# Substitutions in a minibinder against the ATP synthase epsilon chain

The target was the ATP synthase epsilon chain from Pseudomonadota.

Target sequence: MTLALEIISPERLLLARQVSMVVIPGTEGDLGILPEHAKLITSLRGGMIDIYEDDEIIDRFFVSGGFAEITETRCTVLADEIMKLADINRDTAAEQLAAAETEYRDVDEADPTAWRNASDRLITAQARIDALAHQ

Starting binder sequence: DEELREAARELQEAIERGAEPQEIYRAIFDLLLALFEAEGVRRGSFEDGVIRIEYGDEEITIRFSEEYAEVVESARRIVNNFFRVLLERYRRR

Predicted complex (target, then binder):
């Protein structure tokens, strides 16, 4: 029994395949999605998408955030930024974290929009580094 | 294609009738899917509970009422990231 998984980024359809399970980083915690899951739509935090075939992880993606629509037969992920974990360059991730730290340090705290954007970028950059540390 | 205009209209209509949050999230999901496929988005933002889209010769504005503050908080980042990527893609053509 399988689940149709689609992962879409703003740039392209990244993945469309049948899988046995997918784990996605819901804002309230990781969600394991199997066939026959109840219908749900949820937002995603920065974190890992783990794709399973027959109880083994066959691929892992880092997403910076997004939405997921889940039905009994499908899981569709709209990711804001996404990359295979294996393709993430450690030096680039470190540069992204340093840039986010600088932006957060320099942001005008009296500007709620800029502060929130800087916070979000820092949280995502840290999550990306954390994902690499747990490979 | 007219999918972006349709998705925007459906979201605005759901907001105006006070739909449950899940219906609003569905409409935002549909808007993001339409943005994924859109050509001709020249600017876009989601600030202060307002989505603004410059699409072709049109300006589309979607305003969330205050009851949807949690929905806005959840969606703000991904909506703005879709706009950012679309703008970068537009500039590189």
């Amino acid at each position: 029994m399988t689940l149709a998984l689609e992962i879409i980024s703003p740039e392209r359809l990244l993945l469309a395949r049948q899988v046995s399970m997918v784990v996605i980083p819901g804002t309230e915690g990781d969600l394991g999605i199997l066939p026959e899951h109840a219908k749900l739509i949820t937002s995603l935090r920065g974190g890992m998408i783990d794709i399973y075939e027959d109880d083994e992880i066959i691929d892992r993606f880092f997403v910076s955030g997004g939405f997921a629509e889940i039905t009994e037969t499908r899981c569709t992920v709209l990711a804001d930024e996404i990359m295979k974990l294996a393709d993430i360059n450690r030096d680039t991730a470190a540069e992204q974290l340093a840039a986010a730290e600088t932006e957060y340090r320099d942001v005008d705290e009296a500007d709620p929009t800029a502060w929130r954007n800087a916070s979000d970028r820092l949280i995502t950059a840290q999550a990306r580094i954390d994902a690499l540390a747990h490979q | 294609d007219e999918e972006l205009r349709e998705a925007a209209r459906e979201l605005q209509e759901a907001i105006e009738r006070g739909a449950e949050p899940q219906e609003i999230y569905r409409a935002i999901f549909d808007l993001l899917l339409a943005l994924f496929e859109a050509e001709g988005v020249r600017r876009g933002s989601f600030e202060d509970g307002v989505i603004r889209i410059e699409y072709g010769d049109e300006e589309i504005t979607i305003r969330f009422s205050e009851e949807y503050a949690e929905v806005v908080e959840s969606a703000r980042r991904i909506v703005n990231n879709f706009f950012r990527v679309l703008l970068e893609r537009y500039r590189r053509r």

All structures and binding effects described here were computed, and would need confirmation by experiment.

## Y25F/G44V/F82M

With Y25F/G44V/F82M in place, predicted binding was weaker than for the parent, here the starting design. Binder Y25, on helix 2, had rested against target F67, and binder F82, on helix 3, against target P10 and L78. Binder G44, on strand 1, had made no stable contact. The mutant could not be placed reliably on the target, leaving the cause unresolved.

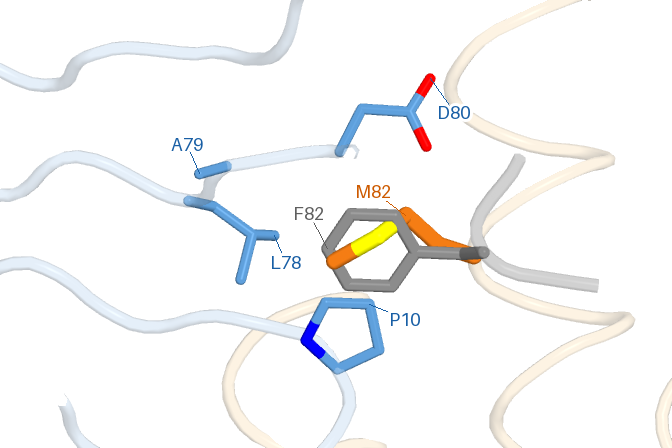
F82M beside target P10, L78, A79 and D80, with the old side chain in gray, the new one in orange and target residues in blue. Here and below, any dashes link polar atoms that lie close in one sampled model; the text goes by what most predictions agree on, which may be fewer bonds.

## Q22V/F29M/F36A

The Q22V/F29M/F36A mutant roughly matched the parent in predicted affinity and was not retained. On helix 2, V22 packed against target I41, which glutamine had only grazed, and M29 preserved the contacts with target F67, E69, T76 and L78. Binder A36 kept only P10 of the target's I8–R12 stretch, while binder L33 gained target I8. The added packing may have offset the missing ring.

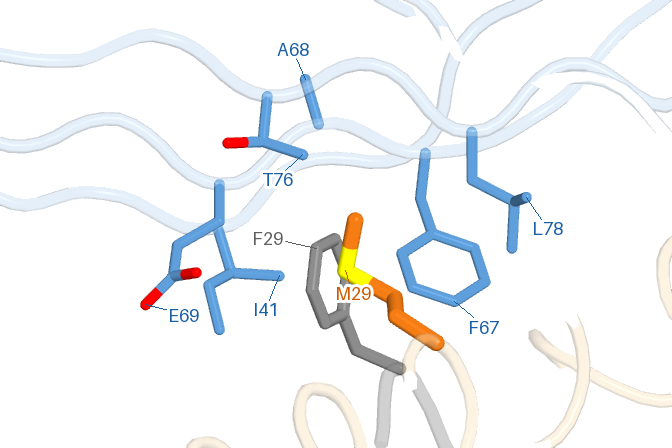
F29M among target I41, F67, E69, T76 and L78.

## Q22S/I78F

Q22S/I78F was a predicted loss for binding. Binder Q22 had been marginal, whereas I78, on helix 3, had sat against target G66, F67 and D80. A phenyl ring may have been too bulky there, but no dependable model of the complex emerged to show this.

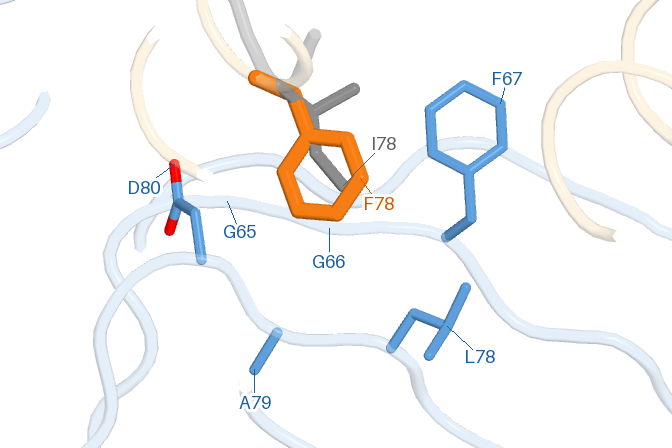
I78F near target G66, F67, L78 and D80.

## F36L/R76W/F82L

The computed effect of F36L/R76W/F82L was a reduction in binding relative to the parent. The leucines replaced two rings that had both touched target P10. Tryptophan replaced a helix 3 arginine that had hydrogen-bonded to target N117 and formed a salt bridge with target D120. Any of these changes could have mattered, and the mutant's binding mode was uncertain.

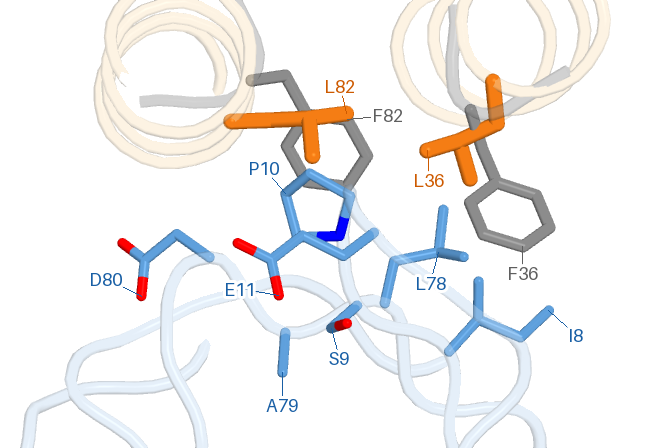
F36L and F82L overlaid on the parent's pose, near target I8–E11 and L78–D80.

## Q22E/V79T/V85G

With Q22E/V79T/V85G in place, predicted binding was far stronger, and this mutant became the parent. Binder E22 still only brushed target I41, and position 79 on helix 3 still lacked a stable contact. Further along that helix, V85 had packed on the target's P10–E11 loop, which glycine scarcely touched.

Binder F36, I78 and R89 gained packing on target L13, L78 and E11, respectively, although F36 lost target S9. Binder R76 no longer lay against the like-charged target R116. Removing the valine side chain may have let the helices settle more favorably, but no substitution was tested alone.

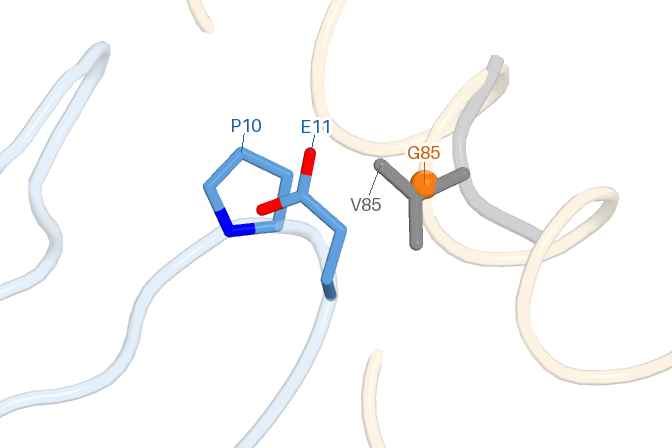
V85G beside target P10 and E11, with the earlier binder overlaid on the mutant's pose.

## F36W/E73I

F36W/E73I gave a large loss in predicted affinity. Binder F36 had lain against target I8, R12 and L13, while E73, on helix 3, had lightly touched target T113 and R116. An oversized indole or the removal of an acid near that arginine could have contributed, but the complex could not be modelled with confidence.

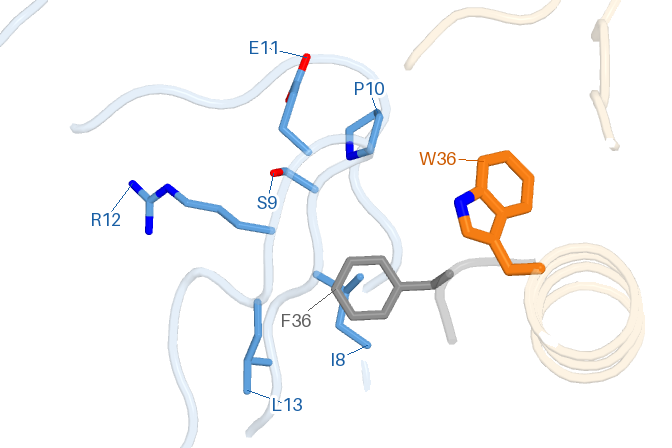
F36W overlaid on the parent's pose, beside target I8–L13.

## F29M/F36M/G85L

F29M/F36M/G85L was predicted to be a severe loss for binding. It removed the binder's F29 ring, which had spanned target I41, F67, A68, E69, T76 and L78, along with the F36 ring, and returned bulk beside target P10. No reliable arrangement was found. Since M29 had been tolerated in an earlier combination, crowding by L85 was a plausible contributor.

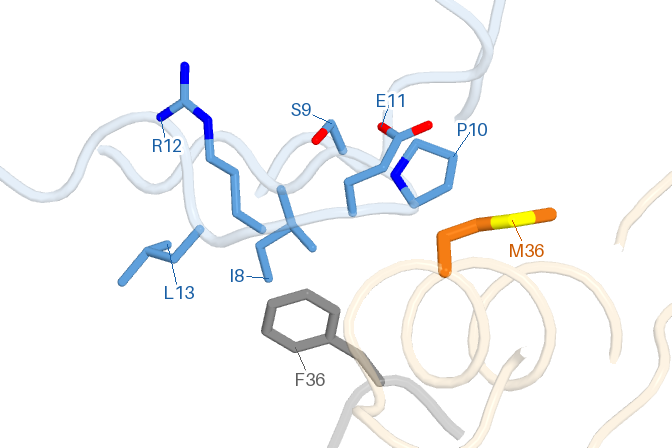
F36M superposed on the parent's pose, with target I8–L13.

## F36L/A75M/N81M

Judged against the parent, the modelled effect of F36L/A75M/N81M was a large reduction in binding. Binder L36 kept target I8 but not R12 or L13. On helix 3, M81 packed on target P10 and D80 but lacked asparagine's hydrogen bond to that aspartate. Binder M75 touched target F67, as alanine had, and may have displaced binder I78, which lost contact with that ring.

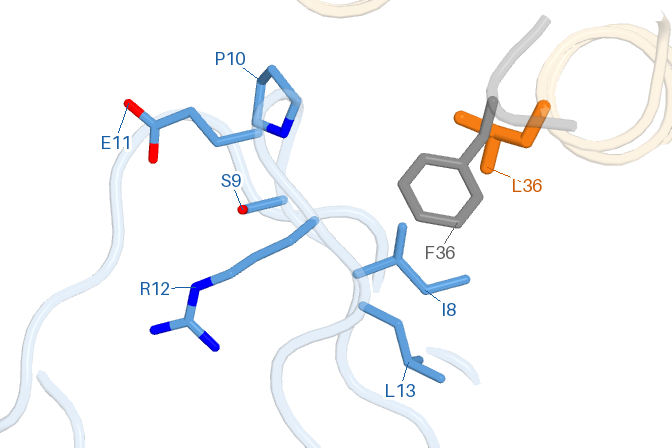
F36L alongside target I8–L13.

## Y25F/I78F/G85A

With Y25F/I78F/G85A in place, binding was expected to be far weaker than the parent's. Binder F25 stayed on target F67, F78 added target G65 and A79 to isoleucine's contacts, and A85 packed on target P10. These contacts did not themselves explain the loss, although extra bulk at binder positions 78 and 85 may have hindered the seating of helix 3.

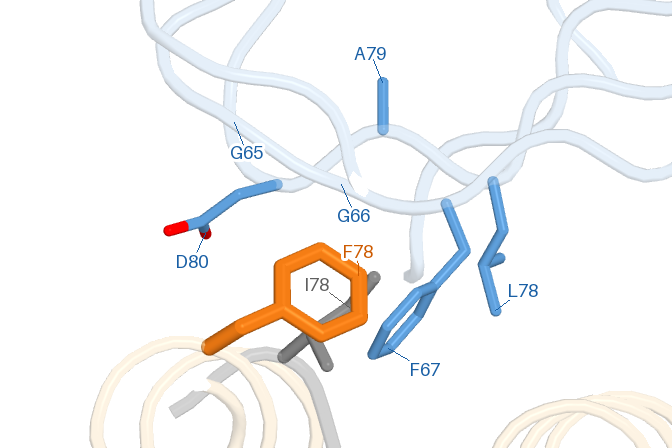
I78F with target G65–F67 and L78–D80.

## F29V/G85K

The F29V/G85K mutant showed a steep fall in predicted affinity. Of the broad patch under binder F29, valine reached only target L78. Binder K85 packed on target P10 and formed salt bridges with target E11 and E81. However, binder F36 exchanged target I8 and L13 for E11, binder L32 lost target L78, and binder R26 approached the like-charged target R74. The new ion pairs apparently could not make up for the lost hydrophobic packing.

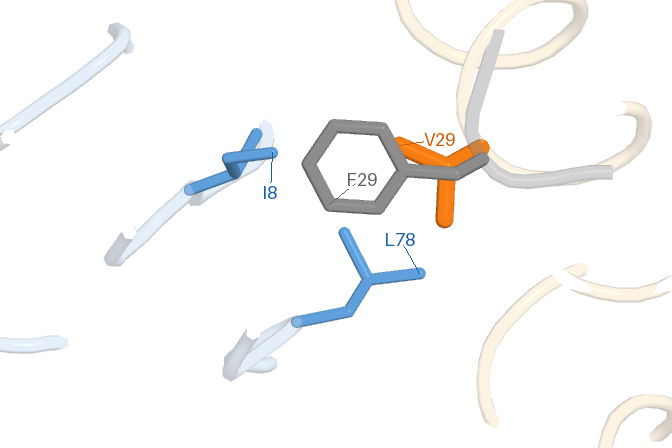
F29V near target I8 and L78, with the parent overlaid on the mutant's pose.

## Y25R/R26M

Y25R/R26M was a computed loss for binding. Binder R25 gave up tyrosine's packing on target F67 and only skimmed target I41 and S43. Next to it on helix 2, M26 packed on target I41 and E69 but, being uncharged, could not maintain the salt bridge to that glutamate. Either missing interaction might have accounted for the decline.

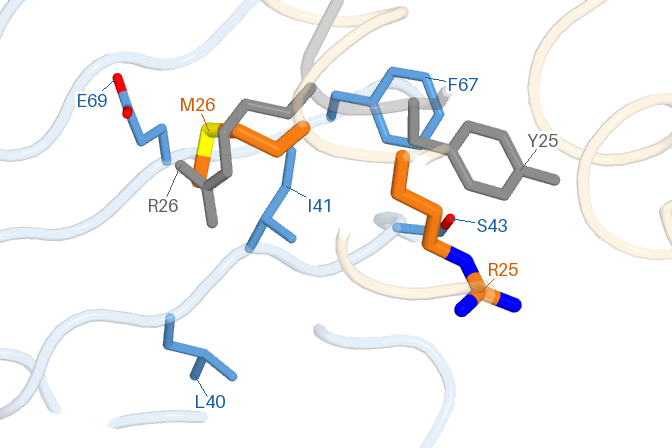
Y25R and R26M near target I41, S43, F67 and E69.

## Y25V/R26K

The predicted effect of Y25V/R26K on binding was an improvement, and both substitutions joined Q22E/V79T/V85G in the parent. Binder V25 held target F67 and added target I41, suggesting that nonpolar packing here did not require a ring. Binder K26 kept the contact with target I41 and the salt bridge to target E69, against which it now also packed. Elsewhere, binder R89 gained a hydrogen bond to the backbone of target P10.

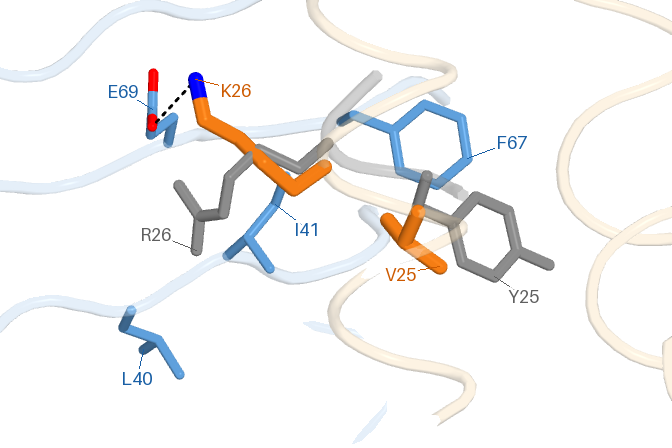
Y25V and R26K near target L40, I41, F67 and E69.

## I78H/N81Y

With I78H/N81Y in place, modelled binding was far weaker than for the new parent. Binder H78 hydrogen-bonded to target D80 but lost target L78, while Y81 replaced asparagine's hydrogen bond with packing on target D80 and E81. Binder R84 also lost its salt bridge to target E11, and binder R89 its bond to target P10. A polar ring at position 78 may have suited this largely nonpolar site poorly.

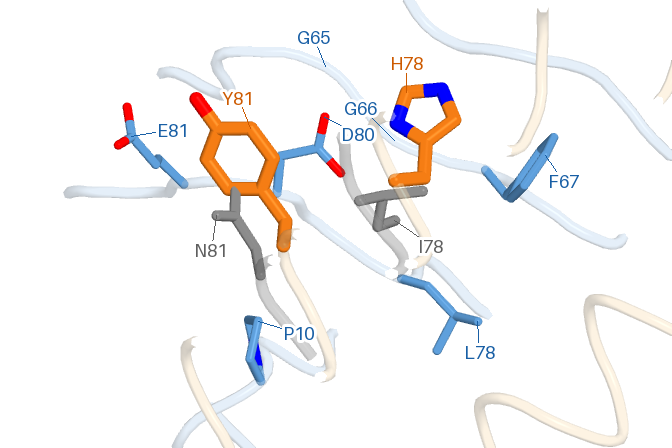
I78H and N81Y among target G66, F67, L78, D80 and E81.

## K26L/F82L/E88Q

K26L/F82L/E88Q led to a large drop in predicted affinity. Binder L26 kept target I41 but forfeited the salt bridge to target E69. Binder F82 had covered target I8, S9, P10 and L78, of which leucine reached only P10. On helix 3, Q88 removed a like-charge pairing with target E11, together with the contact itself. Any electrostatic relief was apparently outweighed, as binder E22, R84 and R89 also lost interactions.

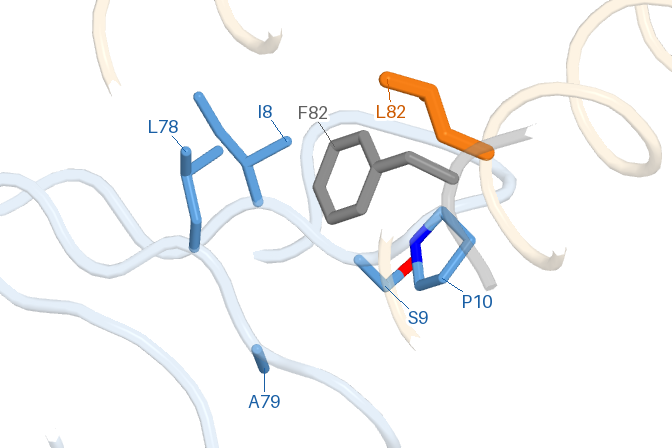
F82L beside target I8–P10, L78 and A79.

## S74A/R76M/R89Q

S74A/R76M/R89Q, all on helix 3, was a major predicted loss for binding. Binder position 74 remained in glancing contact with target F67, and M76 lost arginine's faint contact with target T113. Binder R89 had packed on target E11 and hydrogen-bonded to the target P10 backbone, whereas glutamine bonded to the E11 backbone instead. Binder E22 also left target I41. A looser hold on the loop may have contributed, but these modest changes did not fully explain so large an effect.

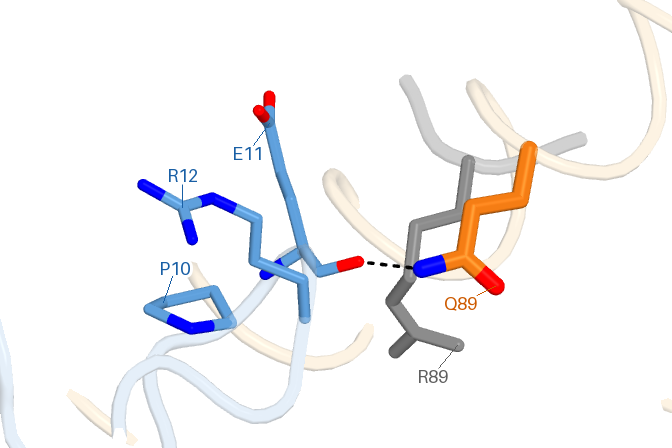
R89Q next to target P10, E11 and R12.

## I78H/F82D

The computed effect of I78H/F82D was a sharp reduction in binding relative to the parent. Binder I78 and F82 had together covered a mostly hydrophobic surface that included target I8, P10, F67 and L78. Burying polar groups there, particularly a carboxylate, would probably have been costly, and the mutant had no trustworthy placement on the target.

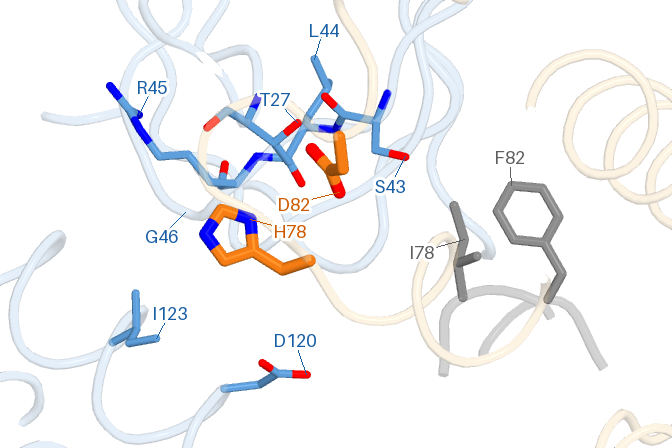
I78H and F82D overlaid on the parent's pose, with target T27, S43, L44, R45, G46, D120 and I123 drawn.

## Q22E/Y25V/R26K/V79T/V85G and the target's preferences

The best design carried Q22E/Y25V/R26K/V79T/V85G. Its interface was modelled with confidence, and its predicted binding far exceeded that of the starting design.

Final binder sequence: DEELREAARELQEAIERGAEPEEIVKAIFDLLLALFEAEGVRRGSFEDGVIRIEYGDEEITIRFSEEYAEVVESARRITNNFFRGLLERYRRR

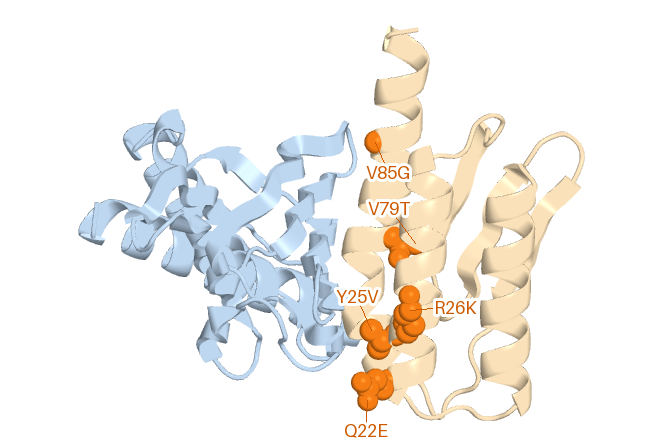
The final complex, with the target in pale blue, the binder in pale orange and side chains that differ from the start as orange spheres.

Because substitutions were always made in groups, preferences at single positions remained inferences. The predictions favored hydrophobic coverage of target I8, I41, F67 and L78 by binder helices 2 and 3. This meant a large nonpolar side chain at binder position 29, isoleucine at 78, phenylalanine at 82 and a nonpolar residue such as valine at 25. Phenylalanine was also the safest choice at 36, although alanine was tolerated in one combination.

Around this core, they favored a positive charge at binder position 26 for target E69, asparagine at 81 for target D80, and arginine at 89 for the target's P10–E11 loop, with glycine at 85 leaving that loop room. They disfavored mutants that added bulk at binder positions 75, 78 or 85, placed polar groups at 78 or 82, or gave up core packing, even in exchange for new salt bridges or hydrogen bonds.